Mutating a minibinder against a bacterial glutamyl-tRNA amidotransferase

The surface that this minibinder covered on bacterial glutamyl-tRNA amidotransferase was mostly helical, with a short loop at one edge and a few hydrophobic side chains among many polar and charged ones.

Target sequence: MSLNEKLSEDLKASMKAKDETKTAVIRQIKTAVMNAEIKLKKEMTDDDIVSVIFSLSKAHNESIESFTKGNRPELAEKEKQELEIIMGYLPKQLTDDELREIVKETITAVNAQSAKEMGKVMGAVMPKVKGRADGTKIGVIVKEFLK

Starting binder, 66 residues: GRSLAEEAEEILIEAYEEQGLSADELDGLFRAILRYAEREVGDDPEKRRNVEALMARMRRILARLQ

Here is the predicted structure of the unmutated complex.
């Protein structure tokens, strides 16, 4: 069953269950997927949909931080509730240790020795971890190894 | 009485004046408010126009708070 089919089935189920938060989250995902489909002018694969969902998760994390700093914990809590649902549609996220191991192996595989080769390492790591780790976090870890 | 735009403006001004947020932090808060507002209005044309007015107003506020 494709991710698009799962989203459609879950939308129907959440509407039937009157789960307003989950219904709203799934509609948000489907709208973002539709906008990306229009922009890319192609039918969306599961990997494309995962990329869209991952971007939404980053946006929700940014909102949580912003509402917290702005002394709006009730809005931050609402964002957290939506984020929990969004994360349920992503592949299992890598732990820090798992990510560090992948980065270390990749640096060795491409024989990178210095920070000047950051782009080479990032290009090799990103396909291996797509949708399971934040690119900013990957970059930080790569810099730690390439000092 | 309070419109979505008036509530959003209050949040931004309070964050600037009382919390001392930087320009970057205020921009982040603006984006968070905007995303929240867009989810609340859905496809309602009148509410969508209110979000557009909110965007314009909040941009003017941010420009003045530099």
């Amino acid at each position: 069953m494709s991710l698009n089919e799962k989203l459609s089935e879950d939308l129907k189920a959440s509407m039937k269950a009157k789960d307003e938060t989950k219904t709203a989250v799934i509609r948000q995902i489907k709208t973002a997927v539709m906008n990306a489909e229009i922009k890319l002018k192609k039918e969306m694969t599961d990997d494309d949909i995962v990329s869209v969902i991952f971007s939404l998760s980053k946006a929700h994390n940014e909102s949580i931080e912003s509402f917290t700093k702005g002394n709006r914990p009730e809005l931050a809590e609402k964002e957290k509730q939506e984020l929990e649902i969004i994360m349920g549609y992503l592949p299992k996220q890598l732990t820090d240790d798992e990510l560090r191991e992948i980065v270390k192996e990749t640096i060795t595989a491409v024989n990178a020795q210095s920070a000047k080769e950051m782009g080479k390492v990032m290009g090799a790591v990103m396909p291996k971890v797509k949708g399971r780790a934040d690119g900013t976090k990957i970059g930080v870890i790569v810099k730690e190894f390439l000092k | 009485g309070r419109s979505l735009a008036e509530e959003a403006e209050e949040i931004l001004i309070e964050a600037y004046e009382e919390q001392g947020l930087s320009a970057d932090e205020l921009d982040g808060l603006f984006r968070a408010i905007l995303r929240y507002a867009e989810r609340e209005v859905g496809d309602d044309p009148e509410k969508r126009r209110n979000v557009e007015a909110l965007m314009a107003r909040m941009r003017r506020i941010l420009a003045r708070l530099q």

All structures and binding effects described here were predicted by computer, and none was measured. The binder's second helix made most of the starting contacts, running from the target's Lys69 past Phe67 to Glu79 and Glu82. Each candidate carried mutations in the binder and was compared with the current lead, initially the starting design.

As far as predicted binding went, A15T+L21W was strongly detrimental. The binder's Ala15 had grazed the target's Gly70, and Leu21 had rested against the target's Lys69. With both enlarged, the binder could not be placed reliably. Crowding was plausible, but neither mutation could be blamed individually.

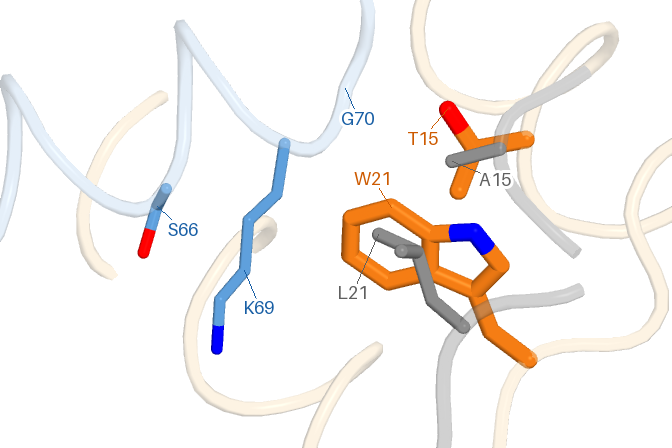
L21W and A15T near the target's Ser66, Lys69 and Gly70, with old side chains gray, new ones orange and target residues blue. Here and below, any dashes link polar atoms that lie close in one sampled model; some don't hold up in repeat predictions, and the text doesn't count them.

Under Q19D+I33L, the modelled interaction was essentially unaffected. Asp19 only brushed the target's Gly70 and Asn71, whereas Gln19 had leaned on Asn71, but Leu33 met the target's Phe67 more fully than Ile33 had. The binder also lost Glu25's salt bridge to Lys69 and Leu29's contact with Ser66. Gains and losses may have cancelled, and the lead was kept.

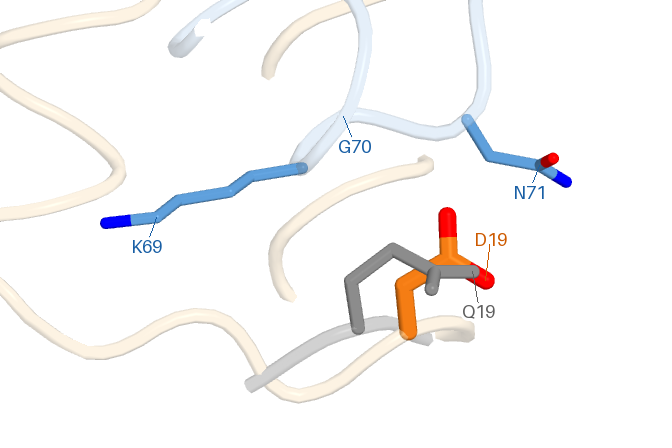
Q19D beside the target's Lys69, Gly70 and Asn71.

When it came to I11R, predicted binding got much worse. Ile11, in the first helix, had lain against the target's Arg72, and no dependable complex emerged without it. The new arginine probably brought positive charge too close to Arg72.

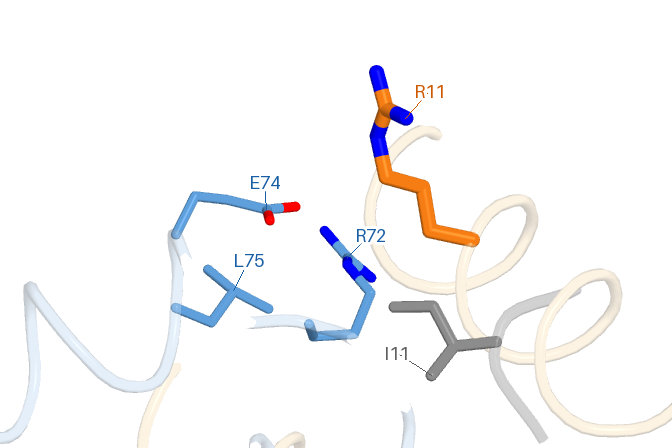
I11R with the target's Arg72, Glu74 and Leu75.

In silico, the R39E variant's affinity fell far below the current lead's. Arg39 had touched the target's Gln28 and formed salt bridges with Glu79 and Glu82. Reversing the charge presumably turned attraction into repulsion, and the binding mode became uncertain.

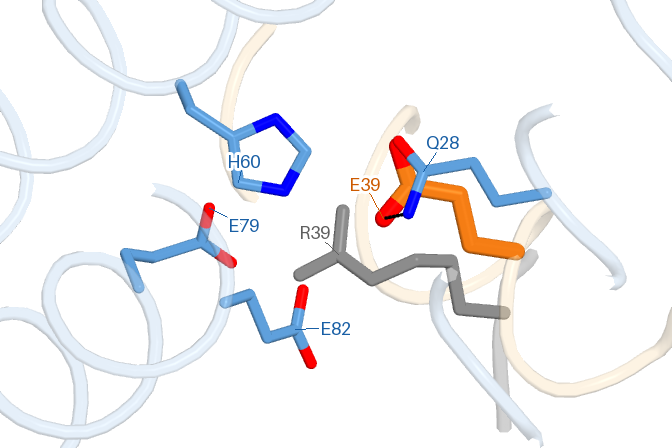
R39E among the target's Gln28, His60, Glu79 and Glu82.

What D27R produced was roughly unaltered predicted binding, so it was not retained. Although position 27 lay in the binder's second helix, neither residue engaged the target consistently, which likely made this charge reversal harmless.

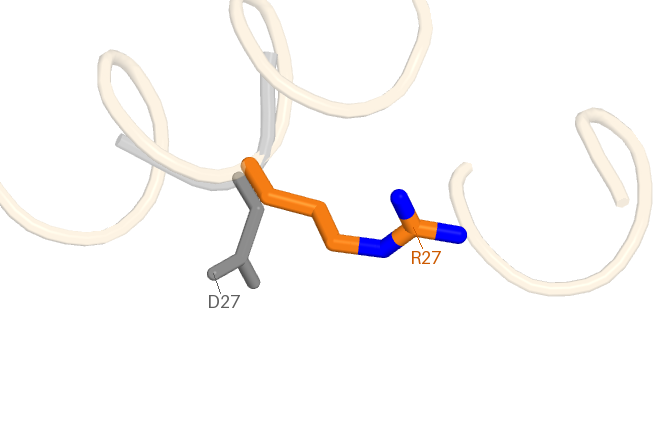
D27R, with no target residue near enough to draw.

For computed binding, L21T was detrimental. Leu21, in the loop between the first two helices, had lain along the target's Lys69, and threonine left the binder's placement in doubt. Lysine has a long hydrocarbon stem, which leucine may have covered better than a shorter, more polar residue could.

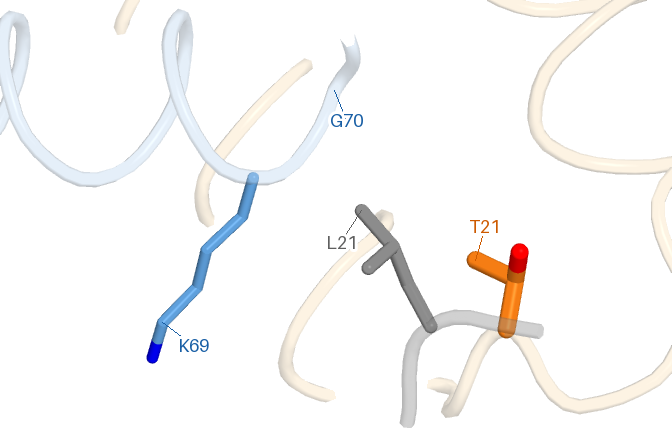
L21T near the target's Lys69 and Gly70.

With E25L, the predicted interaction was disfavoured. Glu25 had both contacted the target's Lys69 and paired with its charge. Leucine could offer no salt bridge, a possible reason why no convincing complex was found.

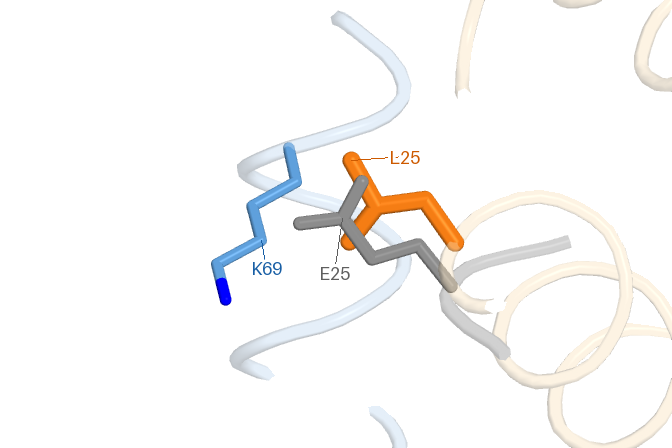
E25L beside the target's Lys69.

Turning to L29A, modelled binding worsened sharply. Leu29 had nestled against the target's Ser66 and Phe67, and the alanine variant had no well-defined position on the target. Trimming the side chain to a methyl group probably removed central hydrophobic contact.

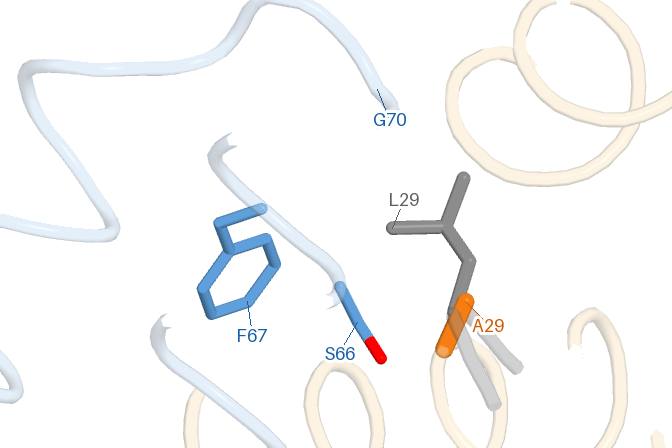
L29A with the target's Ser66, Phe67 and Gly70.

The R35Y variant's computed affinity declined steeply relative to the current lead. Arg35 had rested on the target's Ala59 and hydrogen-bonded to its backbone and to Ser63. A rigid ring probably could not reproduce the reach and hydrogen bonding of arginine, and the variant's placement was unreliable.

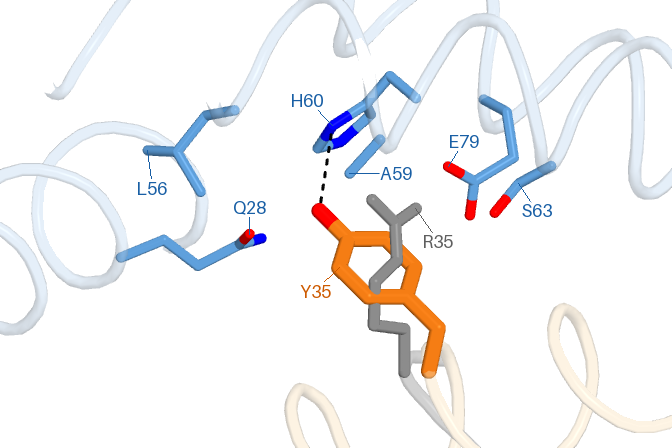
R35Y among the target's Gln28, Leu56, Ala59, His60, Ser63 and Glu79.

I11A produced weaker predicted binding. Alanine scarcely reached the target's Arg72, and the binder's Leu29 lost contact with Ser66. Together with the larger setback from arginine, this suggested that position 11 needed uncharged bulk.

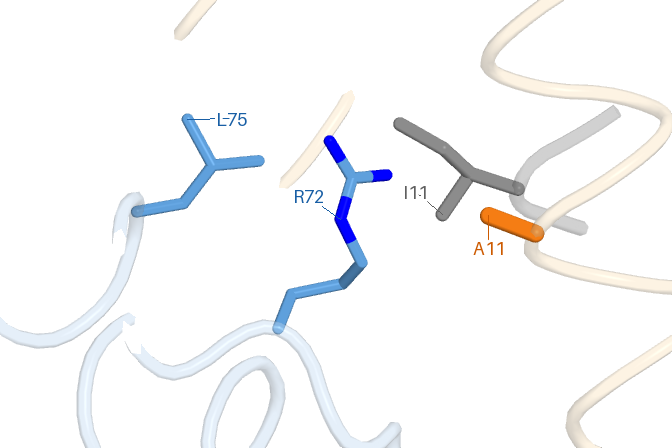
I11A near the target's Arg72 and Leu75.

As for predicted binding, I33E+R39I was highly detrimental, and no credible complex formed. Ile33 had lightly touched the target's Phe67, and Arg39 had paired with Glu79 and Glu82. Either placing a charge near the aromatic ring or leaving those acids without a partner could have been responsible.

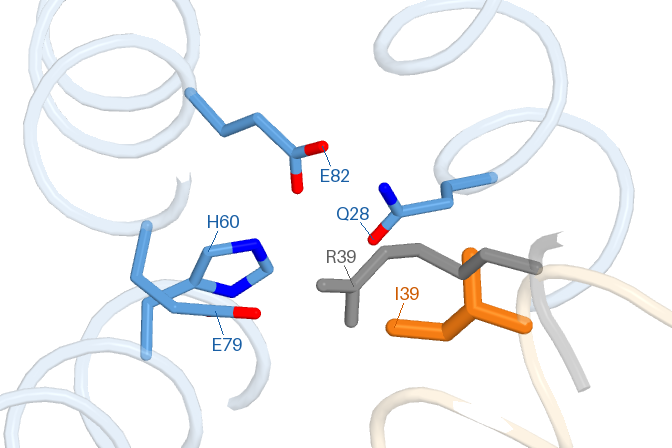
R39I with the target's Gln28, His60, Glu79 and Glu82.

Under E14T, the computed interaction was about the same, and the mutation was left behind. Neither glutamate nor threonine at this first-helix position held a lasting contact with the target, so there was apparently little to lose.

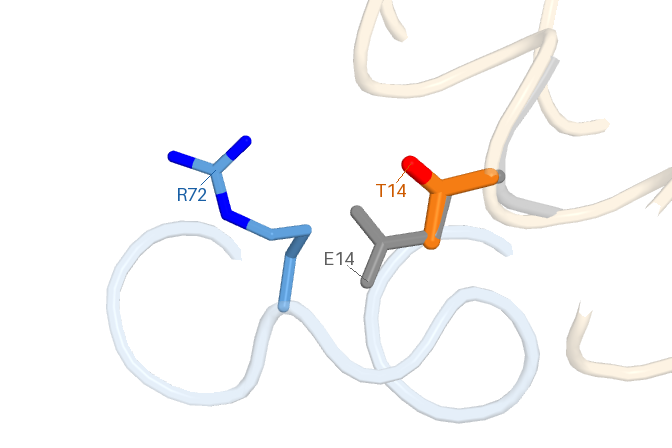
E14T and the target's Arg72.

In the case of A32K+R39Y, predicted binding got far worse, with no trustworthy arrangement of the two chains. Ala32 had fitted against the target's Ser63 and Phe67, where lysine may have been too large. Tyrosine also could not supply Arg39's salt bridges. The two effects could not be separated.

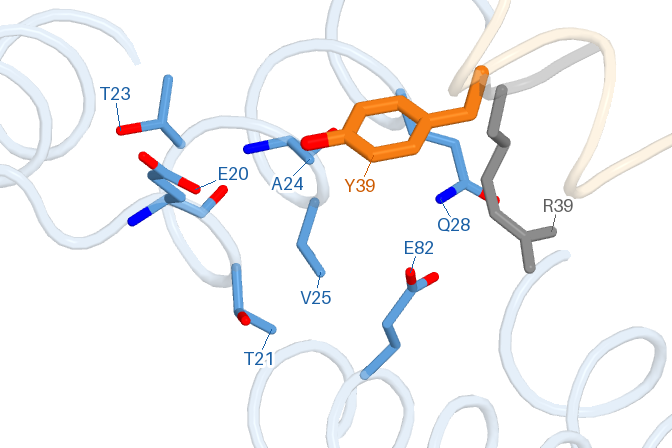
R39Y, with the variant laid onto the earlier design's pose, near the target's Glu20, Thr21, Thr23, Ala24, Val25, Gln28 and Glu82.

In silico, the affinity of A15H+R35F dropped well below the current lead's, and the binding mode was unresolved. Histidine added bulk where Ala15 had skimmed the target's Gly70, while phenylalanine could not make Arg35's hydrogen bonds to Ala59 and Ser63. The result echoed R35Y, though His15 may have contributed.

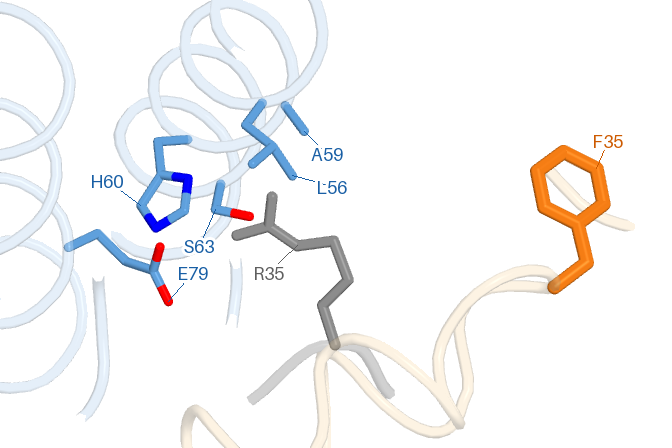
R35F, with the variant laid onto the earlier design's pose, near the target's Leu56, Ala59, His60, Ser63 and Glu79.

What G42I produced was tighter predicted binding, and it became the current lead. Gly42, at the end of the second helix, had made no stable contact. Isoleucine reached the target's Arg27, Gln28 and Thr31, and the binder's Asp43 gained a salt bridge with Arg27. Adding a side chain seemed to extend the interface onto another target helix.

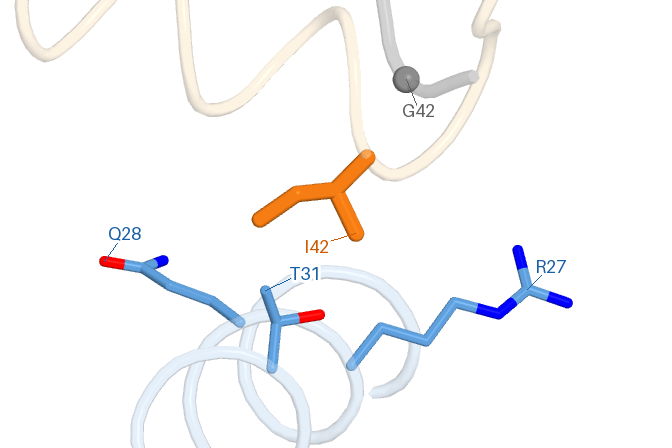
G42I against the target's Arg27, Gln28 and Thr31.

For modelled binding, Y36R+E52P was beneficial, and both mutations were carried forward. Tyr36 had leaned on the target's Lys78. Arg36 kept that contact and, despite the nearby like charge, formed salt bridges with Glu79 and Glu82. The binder's Arg35 regained a hydrogen bond to the Ala59 backbone, while Ile42 slipped off Gln28. Position 52, in the third helix, stayed clear of the target. The new salt bridges were the likelier cause, but neither mutation was tested alone.

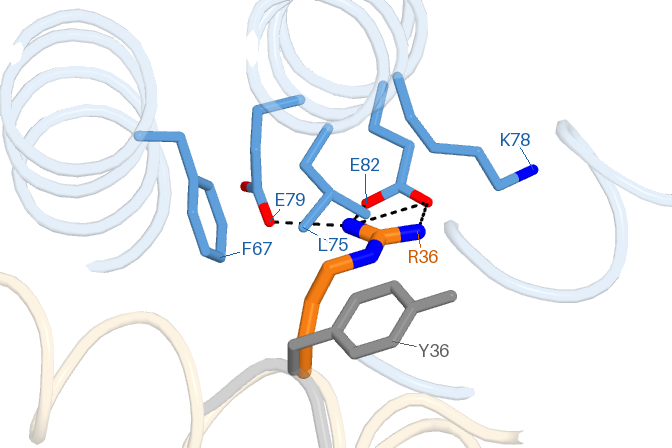
Y36R among the target's Phe67, Leu75, Lys78, Glu79 and Glu82.

With R39Y+A63R, the predicted interaction was favoured, and this pair joined the lead. Tyr39 gave up arginine's salt bridges but lay against the target's Gln28 and His60, and the binder's Ile42 returned to Gln28. Position 63 of the binder made no steady contact before or after. R39Y had earlier been part of a large setback, but now Lys32 was absent and Arg36 was serving Glu79 and Glu82. That may have freed position 39 for a ring, although no candidate isolated the effect.

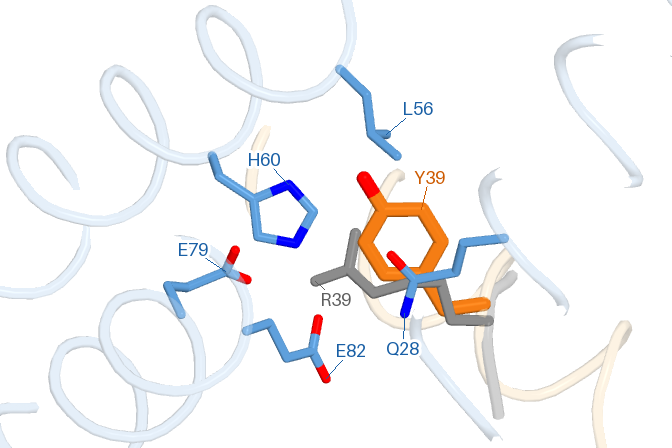
R39Y with the target's Gln28, Leu56, His60, Glu79 and Glu82.

When it came to V41A, computed binding got better, giving a new current lead. Neither residue at this second-helix position engaged the target. The binder's Tyr39 gained contact with Leu56, while Arg36 lost close packing with Phe67 and Glu79, and Ile42 left Thr31. The helix may have settled differently, but the contacts did not clearly explain the gain.

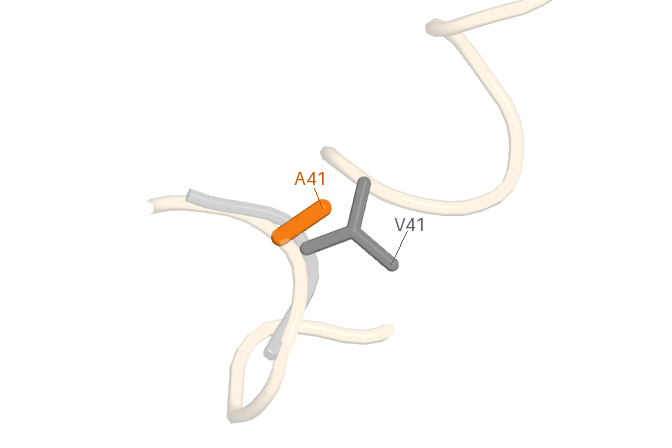
V41A, with no target residue within drawing range.

The A32P variant's predicted affinity declined greatly relative to the current lead. Ala32 had sat snugly against the target's Ser63 and Phe67, and with proline the complex could not be modelled reliably. Proline lacks the backbone NH needed within a helix, so it probably distorted this closely fitting stretch.

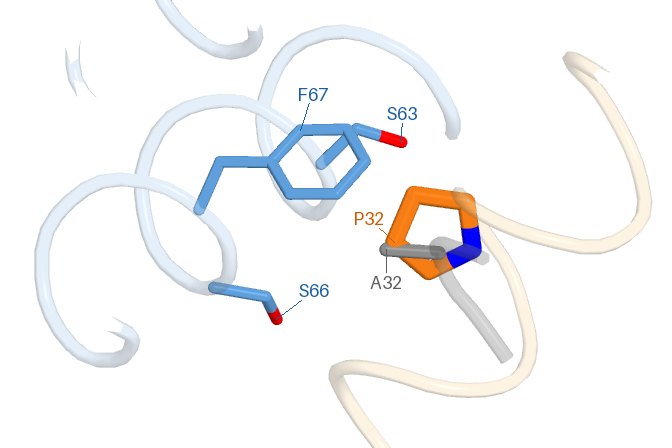
A32P beside the target's Ser63, Ser66 and Phe67.

The best design overall therefore carried Y36R+R39Y+V41A+G42I+E52P+A63R. It was predicted to bind far better than the starting design, with a confidently modelled interface.

Final binder: GRSLAEEAEEILIEAYEEQGLSADELDGLFRAILRRAEYEAIDDPEKRRNVPALMARMRRILRRLQ

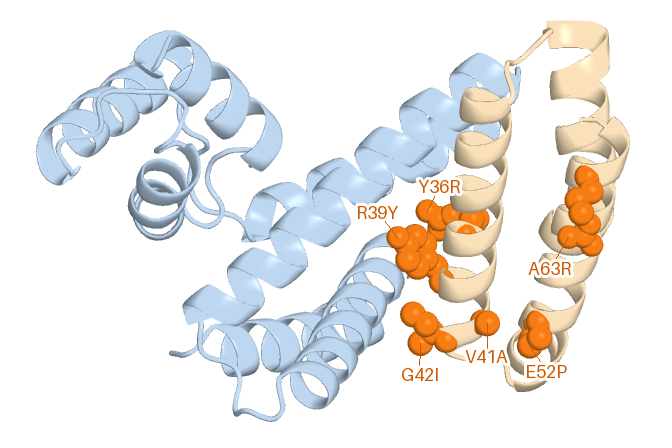
The whole final complex, with the target pale blue, the binder pale orange and side chains that differ from the start as orange spheres.

The predictions favoured an intact second helix with a nonpolar centre: Leu29 and small Ala32 against the target's Phe67, with isoleucine or leucine at position 33. Toward the target's loop, they favoured Ile11 against Arg72, and both Leu21 and acidic Glu25 at Lys69. Further along, they favoured Arg35 for hydrogen bonds to the target's Ala59 and Ser63, and an arginine facing Glu79 and Glu82. With Arg36 in that role, Tyr39 could cover the target's Gln28, Leu56 and His60, while hydrophobic Ile42 and acidic Asp43 engaged Arg27.

The changes to avoid, by these predictions, were shrinking binder residues 11, 21 or 29, putting positive charge at 11, removing the acid at 25, placing a ring at 35 or proline at 32, and leaving the target's Glu79 and Glu82 without a positive partner. Larger residues at 15 and 32 were also suspect, though they appeared only alongside other mutations or, in proline's case, with a likely backbone penalty.